# Mutations in a minibinder against a SnoaL-like domain-containing protein

The target was a SnoaL-like domain-containing protein from Alphaproteobacteria.

Target sequence: MARRNPGDRRKDAPVNSAVRPRGVTVQLLEDIGAAFNRHDIDAIIGFFAEDGEFDNARGPEIFGRRHTGKAELRAFFGELMAALPDIQWHAIDNRVDGDKGYSQWHRQATLPDGTVQDWLGLDIFTFKDGLIAKKDTYFKIVE

Starting minibinder: MSEDEAADLLAFLYDFIANNPGLSPKVREKIKRILKKVAKEFYDDEEILIEIMKVERKLEENEEARRRRRRRR

Co-folded model of the target and the binder:
Amino acid sequence: MARRNPGDRRKDAPVNSAVRPRGVTVQLLEDIGAAFNRHDIDAIIGFFAEDGEFDNARGPEIFGRRHTGKAELRAFFGELMAALPDIQWHAIDNRVDGDKGYSQWHRQATLPDGTVQDWLGLDIFTFKDGLIAKKDTYFKIVE
Amino acid sequence: MSEDEAADLLAFLYDFIANNPGLSPKVREKIKRILKKVAKEFYDDEEILIEIMKVERKLEENEEARRRRRRRR
């Protein structure tokens, strides 16, 4: 790998990779998915912008139900993982295009009545400065 | 039933359980059956499933409190 020369850094440190937003890559999508699968709320919330949005697949609006900002996101994802403690998202495919990310997965979870769900789903991510501005979730519903 | 109606029902059940710490087994069983019906209709709604779990947890707390009182005898 390319080595950093100690003399490369000067008053232009903002252009150094250490100060640039993280790029939108397949690895970023994989890291986000891994944080969800570990139920690591702190890591999950760290991927979101301060005013980031999560649009859940079902709700009273055409976009489902929107949760906005880190406080609401922490509450929702924490409650979800408490309600469905074995919930996992098994990756099928991850794609990026500019500031958009597309994550396909199987979501497996055991419902309160003991029924095991296994649904195909899709997250469409919009990133801003390398952070999630929106996580837009869709399911294939098995009836 | 709409999602809003389901949310209202679940909020009512939560408050009912909270305000009636000595629920009979028959009433608890009826509440459990209602929760199963709502879960079946809203199995694809994580928002409602979360609220169902809150009601179920409150109902379990009610049952445990009653069992502790009986075991003291």
């Amino acid at each position: 790998m390319a080595r950093r020369n100690p003399g490369d850094r000067r008053k232009d440190a903002p252009v150094n990779s250490a100060v640039r937003p993280r790029g939108v890559t397949v690895q970023l999508l994989e890291d986000i998915g891994a944080a969800f699968n570990r139920h690591d709320i702190d890591a999950i919330i760290g991927f979101f912008a301060e005013d980031g949005e999560f649009d859940n697949a079902r709700g009273p609006e055409i976009f489902g139900r929107r949760h906005t900002g880190k406080a609401e996101l922490r509450a929702f994802f924490g409650e979800l993982m408490a309600a469905l403690p074995d919930i996992q998202w098994h990756a099928i495919d991850n794609r990026v295009d500019g500031d958009k990310g597309y994550s396909q997965w199987h979501r497996q979870a055991t419902l309160p009545d003991g029924t095991v769900q296994d649904w195909l789903g899709l997250d469409i991510f919009t990133f801003k400065d390398g952070l999630i501005a929106k996580k837009d979730t869709y399911f294939k519903i098995v009836e | 039933m709409s999602e809003d109606e389901a949310a209202d029902l679940l909020a009512f059940l939560y408050d009912f359980i909270a305000n009636n710490p000595g629920l009979s087994p028959k009433v608890r069983e009826k509440i459990k059956r209602i929760l199963k019906k709502v879960a079946k209709e809203f199995y694809d709604d994580e928002e409602i499933l979360i609220e169902i779990m809150k009601v179920e947890r409150k109902l379990e707390e009610n049952e445990e409190a009653r069992r502790r009182r009986r075991r003291r005898r």

None of these binders was made or assayed, so all structures and effects on binding are predictions.

## Round 1: E to Q at position 3, E to W at position 46

With Q3 and W46 in the binder, predicted affinity fell, and the starting design remained the parent. Q3 replaced a salt bridge to target R65 with a hydrogen bond. Binder E46, in helix 3, had formed a hydrogen bond with target N56 and a salt bridge with R107. W46 instead lay against target F54, F76, L80, I87, W89 and R107. The added hydrophobic contact may not have repaid the lost charge pairing, although the mutations were not separated.

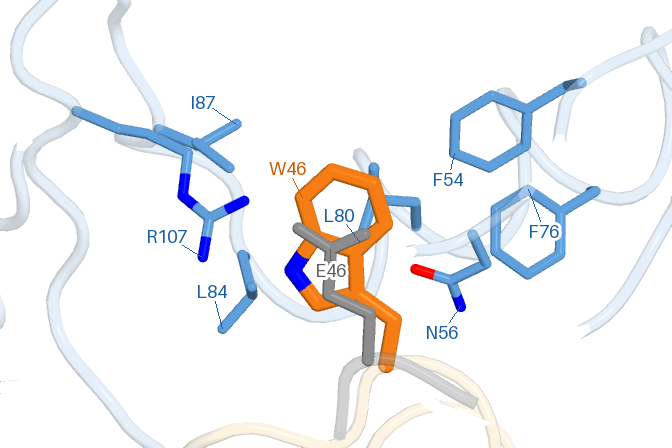
E to W at position 46 near target F54, N56, F76, L80 and R107, with the old side chain gray, the new one orange and target residues blue. Only one of the repeated predictions is pictured each time, with dashes for its possible hydrogen bonds; the description keeps to bonds found in a majority of the models.

## Round 2: F to L at position 42, Y to F at position 43, E to D at position 47

The variant carrying L42, F43 and D47 was a poorer predicted binder and was dropped. L42 lost contact with target R58. Loop residue 43 left target Q117, W119 and I141 for L111, P112 and D113. The shorter D47 formed a salt bridge with target R65 but gave up hydrogen bonds to N56 and H67. Binder E3 and D44 also lost their salt bridges, so the cost could have arisen in several places.

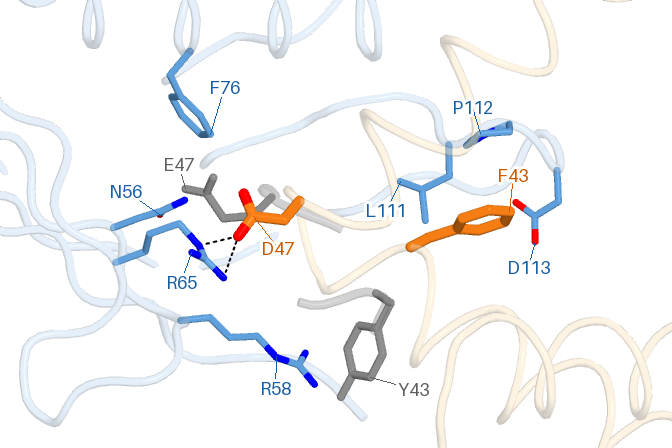
Y to F at position 43 and E to D at position 47, with target N56, R65, L111, P112 and D113.

## Round 3: K to R at position 54

Arginine at binder position 54 was expected to give a weaker binder, and lysine was kept. K54, in helix 3, had rested against target E79 and formed a salt bridge with it. R54 made no lasting contact, suggesting that side-chain shape mattered here as well as positive charge.

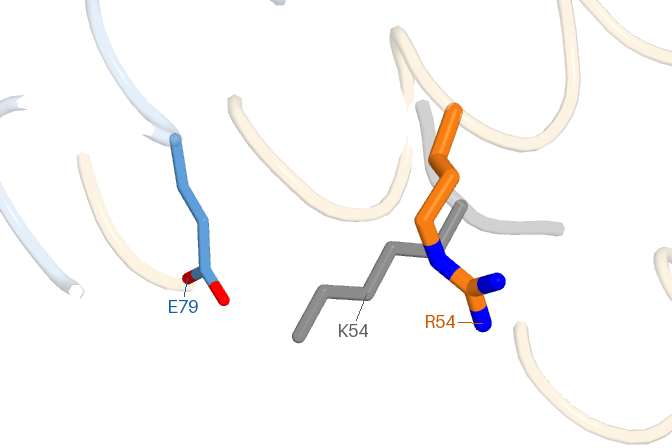
K to R at position 54, with target E79.

## Round 4: D to G at position 45

Predicted affinity fell with glycine at loop position 45, leaving the parent unchanged. Binder D45 had packed against target R58 and paired with its charge, whereas G45 only grazed it. Removing the side chain probably cost useful contact and may have loosened the loop.

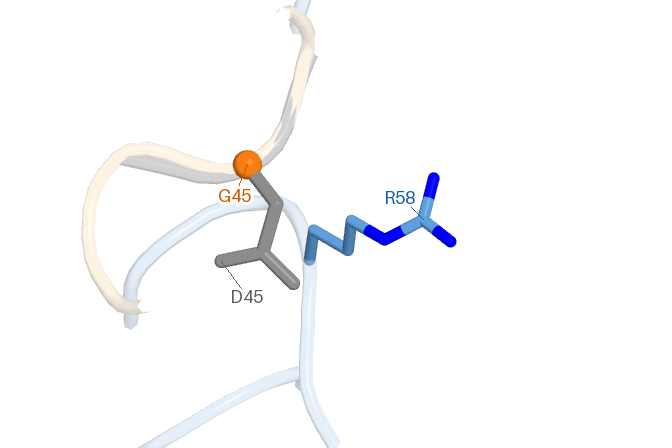
D to G at position 45, with target R58.

## Round 5: E to K at position 3, F to E at position 42, D to A at position 44

Together, K3, E42 and A44 made a poorer predicted binder, which was set aside. K3 put a positive charge near target R65, where there had been a salt bridge. E42 gained a salt bridge to target R58, while A44 lost one but stayed against W119 and I141. Binder E47 paired with target R65 and let go of N56, H67 and F76. Both the repulsion and this rearrangement may have contributed.

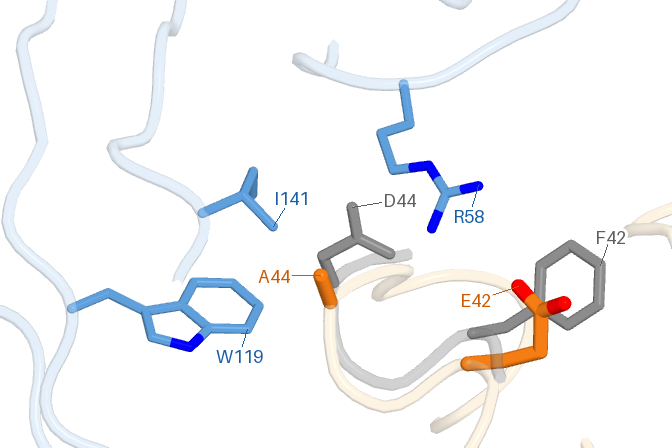
D to A at position 44 and F to E at position 42, with target R58, W119 and I141.

## Round 6: F to P at position 42, E to I at position 47

Introducing P42 and I47 lowered predicted affinity, and neither was retained. P42 lost the contact with target R58. I47 could not reproduce the glutamate's hydrogen bonds to target N56 and H67, and lay against F76, E79 and L80. The binder also docked differently, which made the effect hard to assign to a single contact.

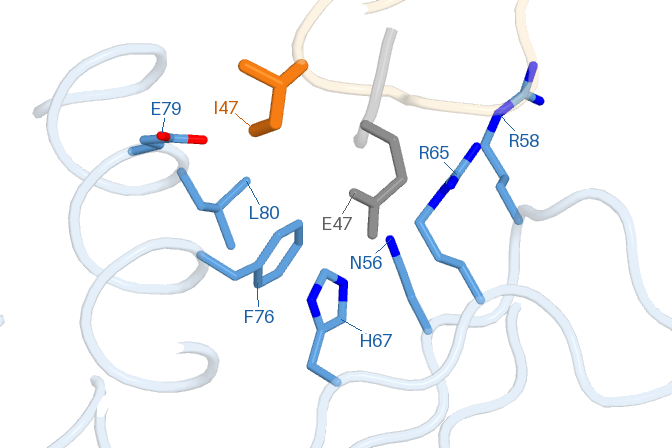
E to I at position 47, with target N56, R65, H67, F76, E79 and L80.

## Round 7: D to G at position 44, M to V at position 53

With G44 and V53, predicted affinity rose, and this variant became the parent. V53 kept the methionine's contacts with target A83 and P112. G44 gave up the salt bridge to target R58 and only brushed the nearby surface.

Around it, binder E41 and Y43 gained backbone hydrogen bonds to target R58, and Y43 exchanged its bond to Q117 for one to W119. Binder D45 lost its salt bridge, and E46 its hydrogen bond to target N56. Glycine may have allowed the loop to settle more favorably, but its effect was not isolated from that of V53.

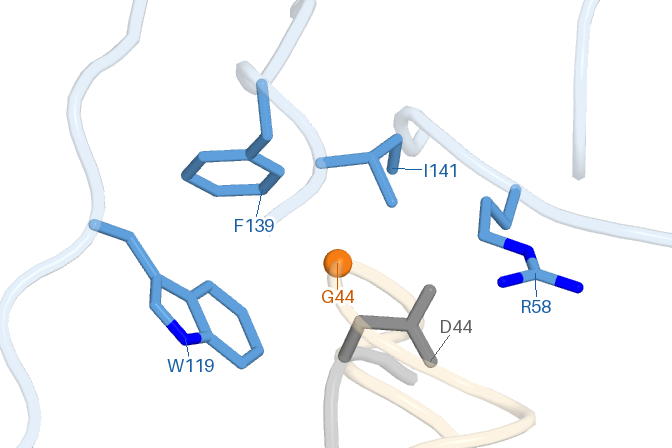
D to G at position 44, with target R58, W119, F139 and I141.

## Round 8: E to P at position 46

Proline at binder position 46 caused a large fall in predicted affinity and was rejected. In the parent, E46 lay against target N56, F76, R107 and F139 and formed a salt bridge with R107. The mutant could not be placed reliably on the target. Loss of the charge is a plausible cause, as is proline's constraint on the backbone.

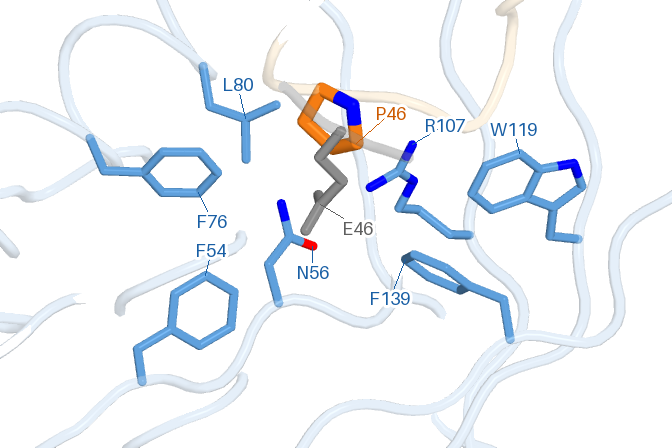
E to P at position 46, with target N56, F76, R107 and F139.

## Round 9: Y to I at position 43

The I43 variant was expected to be a stronger binder and replaced the parent. Isoleucine kept the backbone hydrogen bond to target R58 and the packing against W119 and I141, and touched E143 instead of V142. The tyrosine's hydrogen bond to W119 was lost and was evidently dispensable. A compact, branched side chain may fit this hydrophobic patch better. Farther away, binder R57 gained a hydrogen bond to the backbone of target A82.

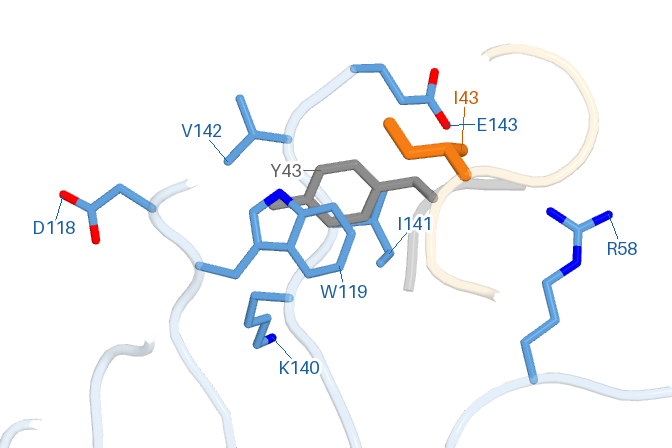
Y to I at position 43, with target R58, W119, I141, V142 and E143.

## Round 10: A to Y at position 39, E to I at position 56

Adding Y39 and I56 produced a better predicted binder, and both were carried forward. Binder A39, in helix 2, had made no sustained contact. Y39 reached target L111 and T115 and formed a hydrogen bond with Q117. I56 kept the glutamate's contact with target P112 and added D113, while binder V53 gained L111. Either mutation may have helped by covering more of this part of the target, and I56 also removed a negative charge near D113.

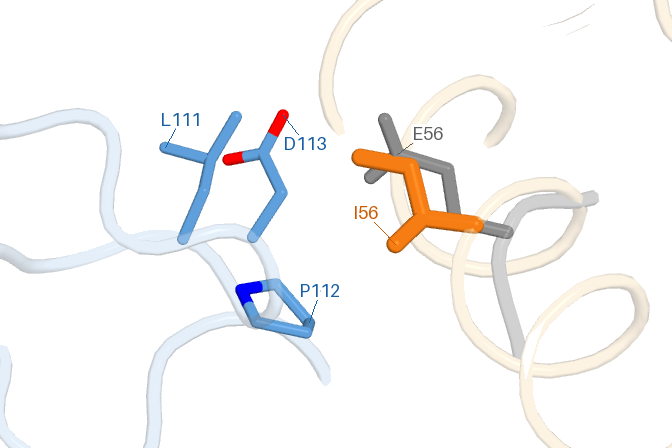
E to I at position 56, with target L111, P112 and D113.

## Round 11: L to F at position 49, R to I at position 57

Predicted affinity fell sharply with F49 and I57, so the parent stood. F49 extended the leucine's contact with target L111 to L84 and P112. Binder R57 had formed hydrogen bonds with the backbone of target A82 and A83 and packed against A83 and P112, all of which I57 lost. Binder Y39, V53 and I56 also shed contacts. The missing hydrogen bonds, crowding by the new ring, or both could account for the decline.

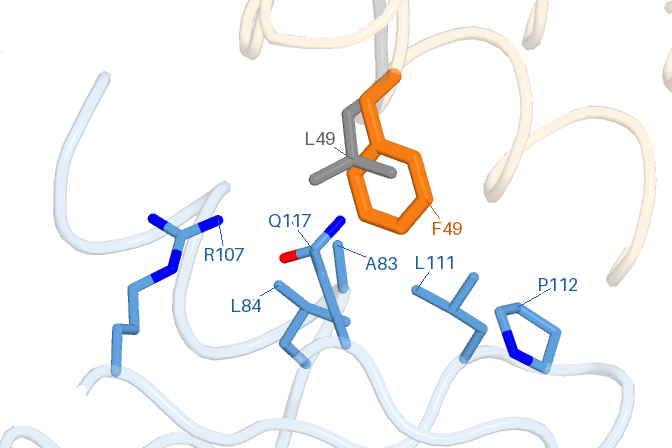
L to F at position 49, with target L84, L111 and P112.

## Round 12: E to M at position 46, I to S at position 50

The combination of M46 and S50 was a much poorer predicted binder and was discarded. No dependable bound arrangement emerged. Methionine could not supply the salt bridge to target R107, and serine was small and polar where binder I50 had covered target F76, E79 and L80. Either loss might have unsettled helix 3 on the target.

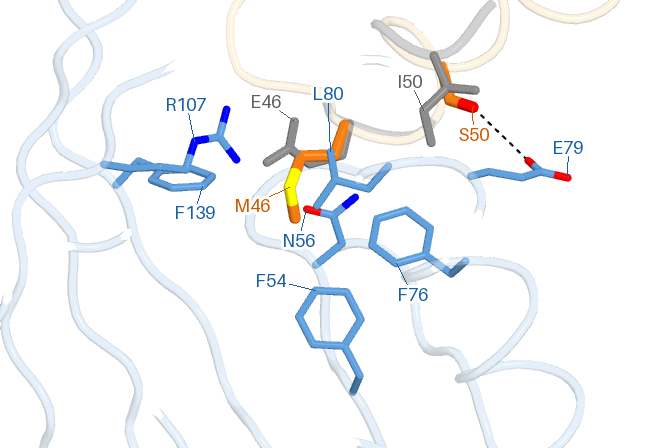
E to M at position 46 and I to S at position 50, with target F76, E79, L80 and R107.

## Round 13: E to S at position 41, I to V at position 50, E to Y at position 60

With S41, V50 and Y60, the design was expected to be a far weaker binder and was not kept. Its placement on the target was again uncertain. In the parent, E41 bonded to target R58 through its backbone, and E60 only skimmed P112 and D113. Shortening binder I50 may have weakened packing against target F76 and L80, but the other mutations could also have been responsible.

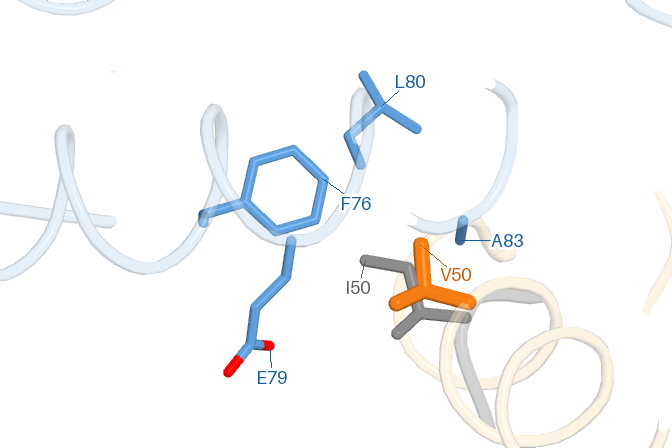
I to V at position 50, with target F76, E79, L80 and A83.

## Round 14: E to N at position 41, E to R at position 60

N41 and R60 brought a steep drop in predicted affinity, and the parent was retained. N41 preserved the backbone hydrogen bond to target R58, and R60 lost only marginal contact with P112 and D113. These local changes explained little. The clearer difference was indirect, as binder Y39 detached from target L111, T115 and Q117.

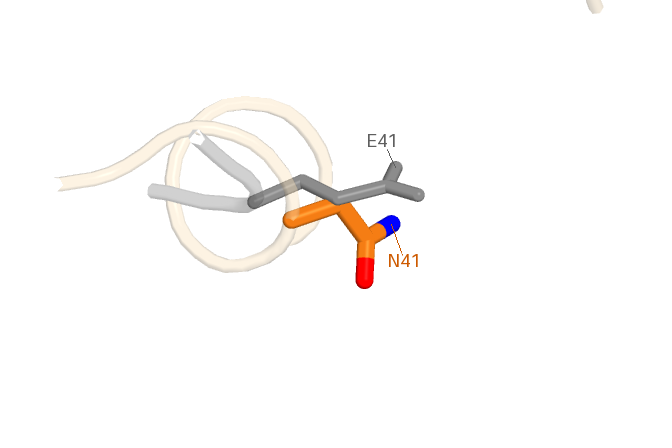
E to N at position 41, with no target residue close enough to be drawn.

## Round 15: I to D at position 43, R to Y at position 57

A much poorer predicted binder resulted from D43 and Y57, and both were dropped. D43 kept the backbone bond to target R58 and added hydrogen bonds to W119 and the backbone of V142, but no longer packed against W119. Y57 touched target P112 without the arginine's bonds to A82 and A83, and binder Y39 lost its bond to Q117. Placing a charge on a hydrophobic patch may have compounded these losses.

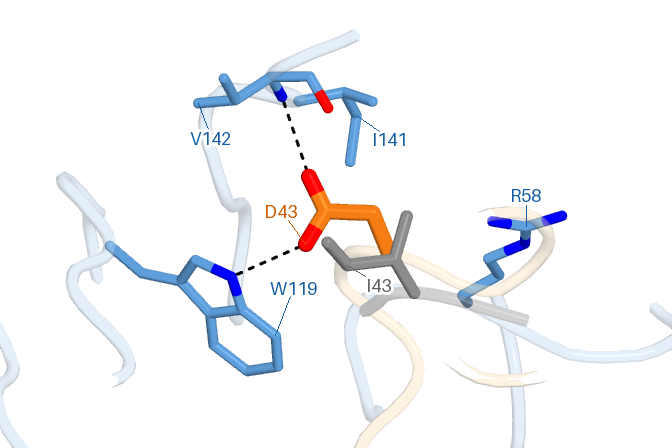
I to D at position 43, with target R58, W119, I141 and V142.

## Round 16: E to L at position 3, E to D at position 60

Predicted affinity was essentially unchanged with L3 and D60, and the parent stayed. L3, in helix 1, traded the salt bridge to target R65 for contact with target P60. D60 had no persistent contact, and binder E47 lost its hydrogen bond to target N56. The salt bridge at position 3 thus appeared replaceable.

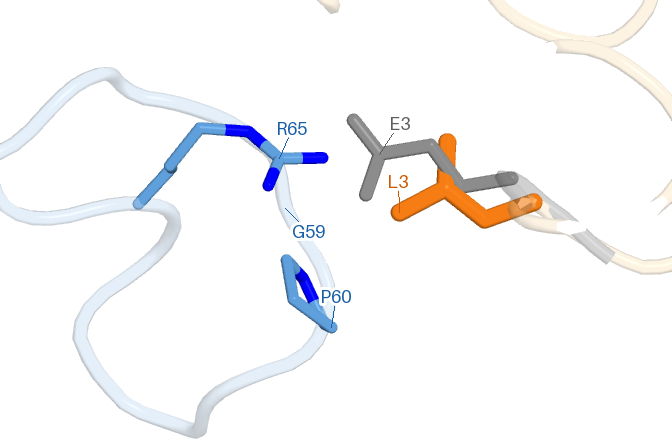
E to L at position 3, with target G59, P60 and R65.

## Round 17: Y to L at position 39, F to N at position 42

The L39 and N42 variant was expected to bind far more weakly and was rejected. N42, like the phenylalanine before it, made only glancing contact with target R58. L39 scarcely reached target L111 and lost T115 and Q117, while binder V53 and I56 lost L111 and D113, respectively. This pointed to the tyrosine's reach and hydroxyl group, although an effect of N42 could not be excluded.

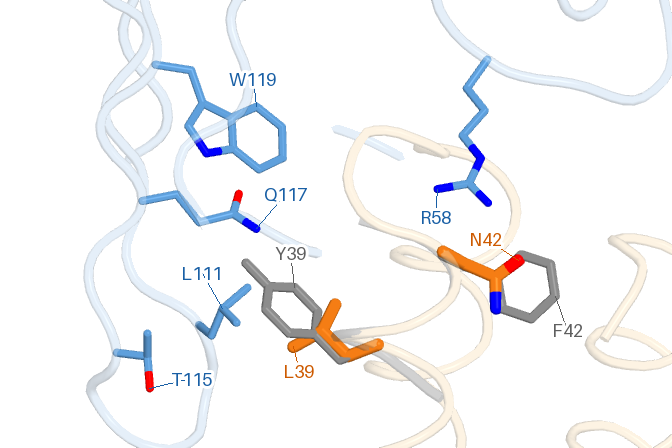
Y to L at position 39 and F to N at position 42, with target R58, L111, T115 and Q117.

## Round 18: D to N at position 45, E to D at position 46, L to T at position 49

Predicted affinity rose with N45, D46 and T49, giving a new parent. N45 stayed against target R58, and T49 against L111. D46 preserved the salt bridge to target R107 and the contact with F76, while exchanging N56 and F139 for L80. Binder K36 also gained a salt bridge to target D113. The smaller side chains at positions 46 and 49 may have seated helix 3 better, but no mutation could be credited individually.

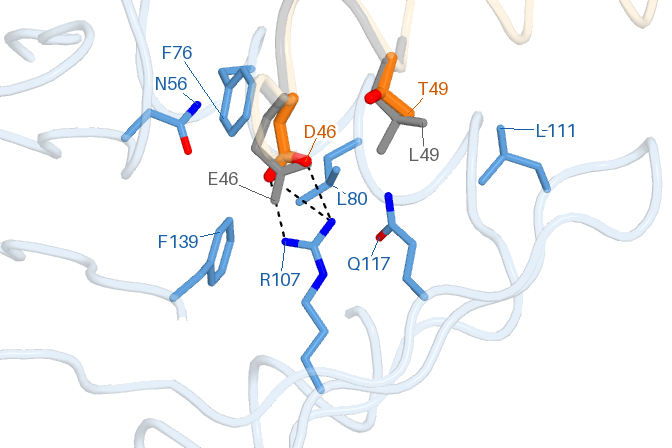
E to D at position 46 and L to T at position 49, with target F76, L80, R107 and L111.

## Round 19: E to D at position 3

Aspartate at binder position 3 left predicted affinity about level and was not adopted. D3 kept the salt bridge to target R65 and added contact with P60, while binder E47 also paired with R65. These additions brought no evident benefit, consistent with a tolerant position.

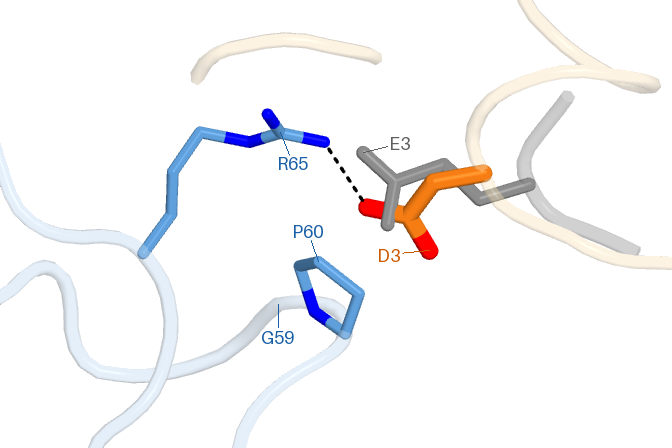
E to D at position 3, with target G59, P60 and R65.

## Final design

The parent from round 18 was the best design, a far better predicted binder than the start, with a confidently modelled interface. It carried Y39, I43, G44, N45, D46, T49, V53 and I56.

Final minibinder: MSEDEAADLLAFLYDFIANNPGLSPKVREKIKRILKKVYKEFIGNDEITIEIVKVIRKLEENEEARRRRRRRR

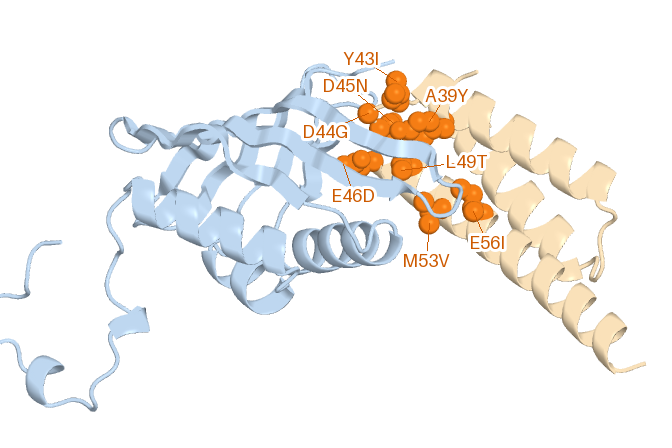
The final complex, with the target pale blue, the binder pale orange and side chains that differ from the start as orange spheres.

## What the predictions favored against this target

In binder helix 3, the predictions favored an acid at position 46 facing target R107, glutamate at 47 for N56 and H67, and isoleucine at 50 over F76 and L80. They also favored lysine at 54 beside target E79 and arginine at 57 for the backbone of A82 and A83. Binder Y39, T49, V53 and I56 covered the target surface from L111 to Q117, with binder K36 pairing with target D113.

In the binder loop, the preferred pattern was isoleucine at 43 against target W119 and I141, glycine at 44, and a side chain at 45 to meet R58. Backbone hydrogen bonds from binder positions 41 and 43 also held R58. Position 3 accepted either acid or leucine.

Single mutations argued against glycine at binder position 45, proline at 46 and arginine at 54. Less certainly, because the evidence came from combined mutations, the predictions disfavored removing the acid at 46, shrinking I50, replacing Y39, E47 or R57, and placing an acid at 43 or an aromatic ring at 49.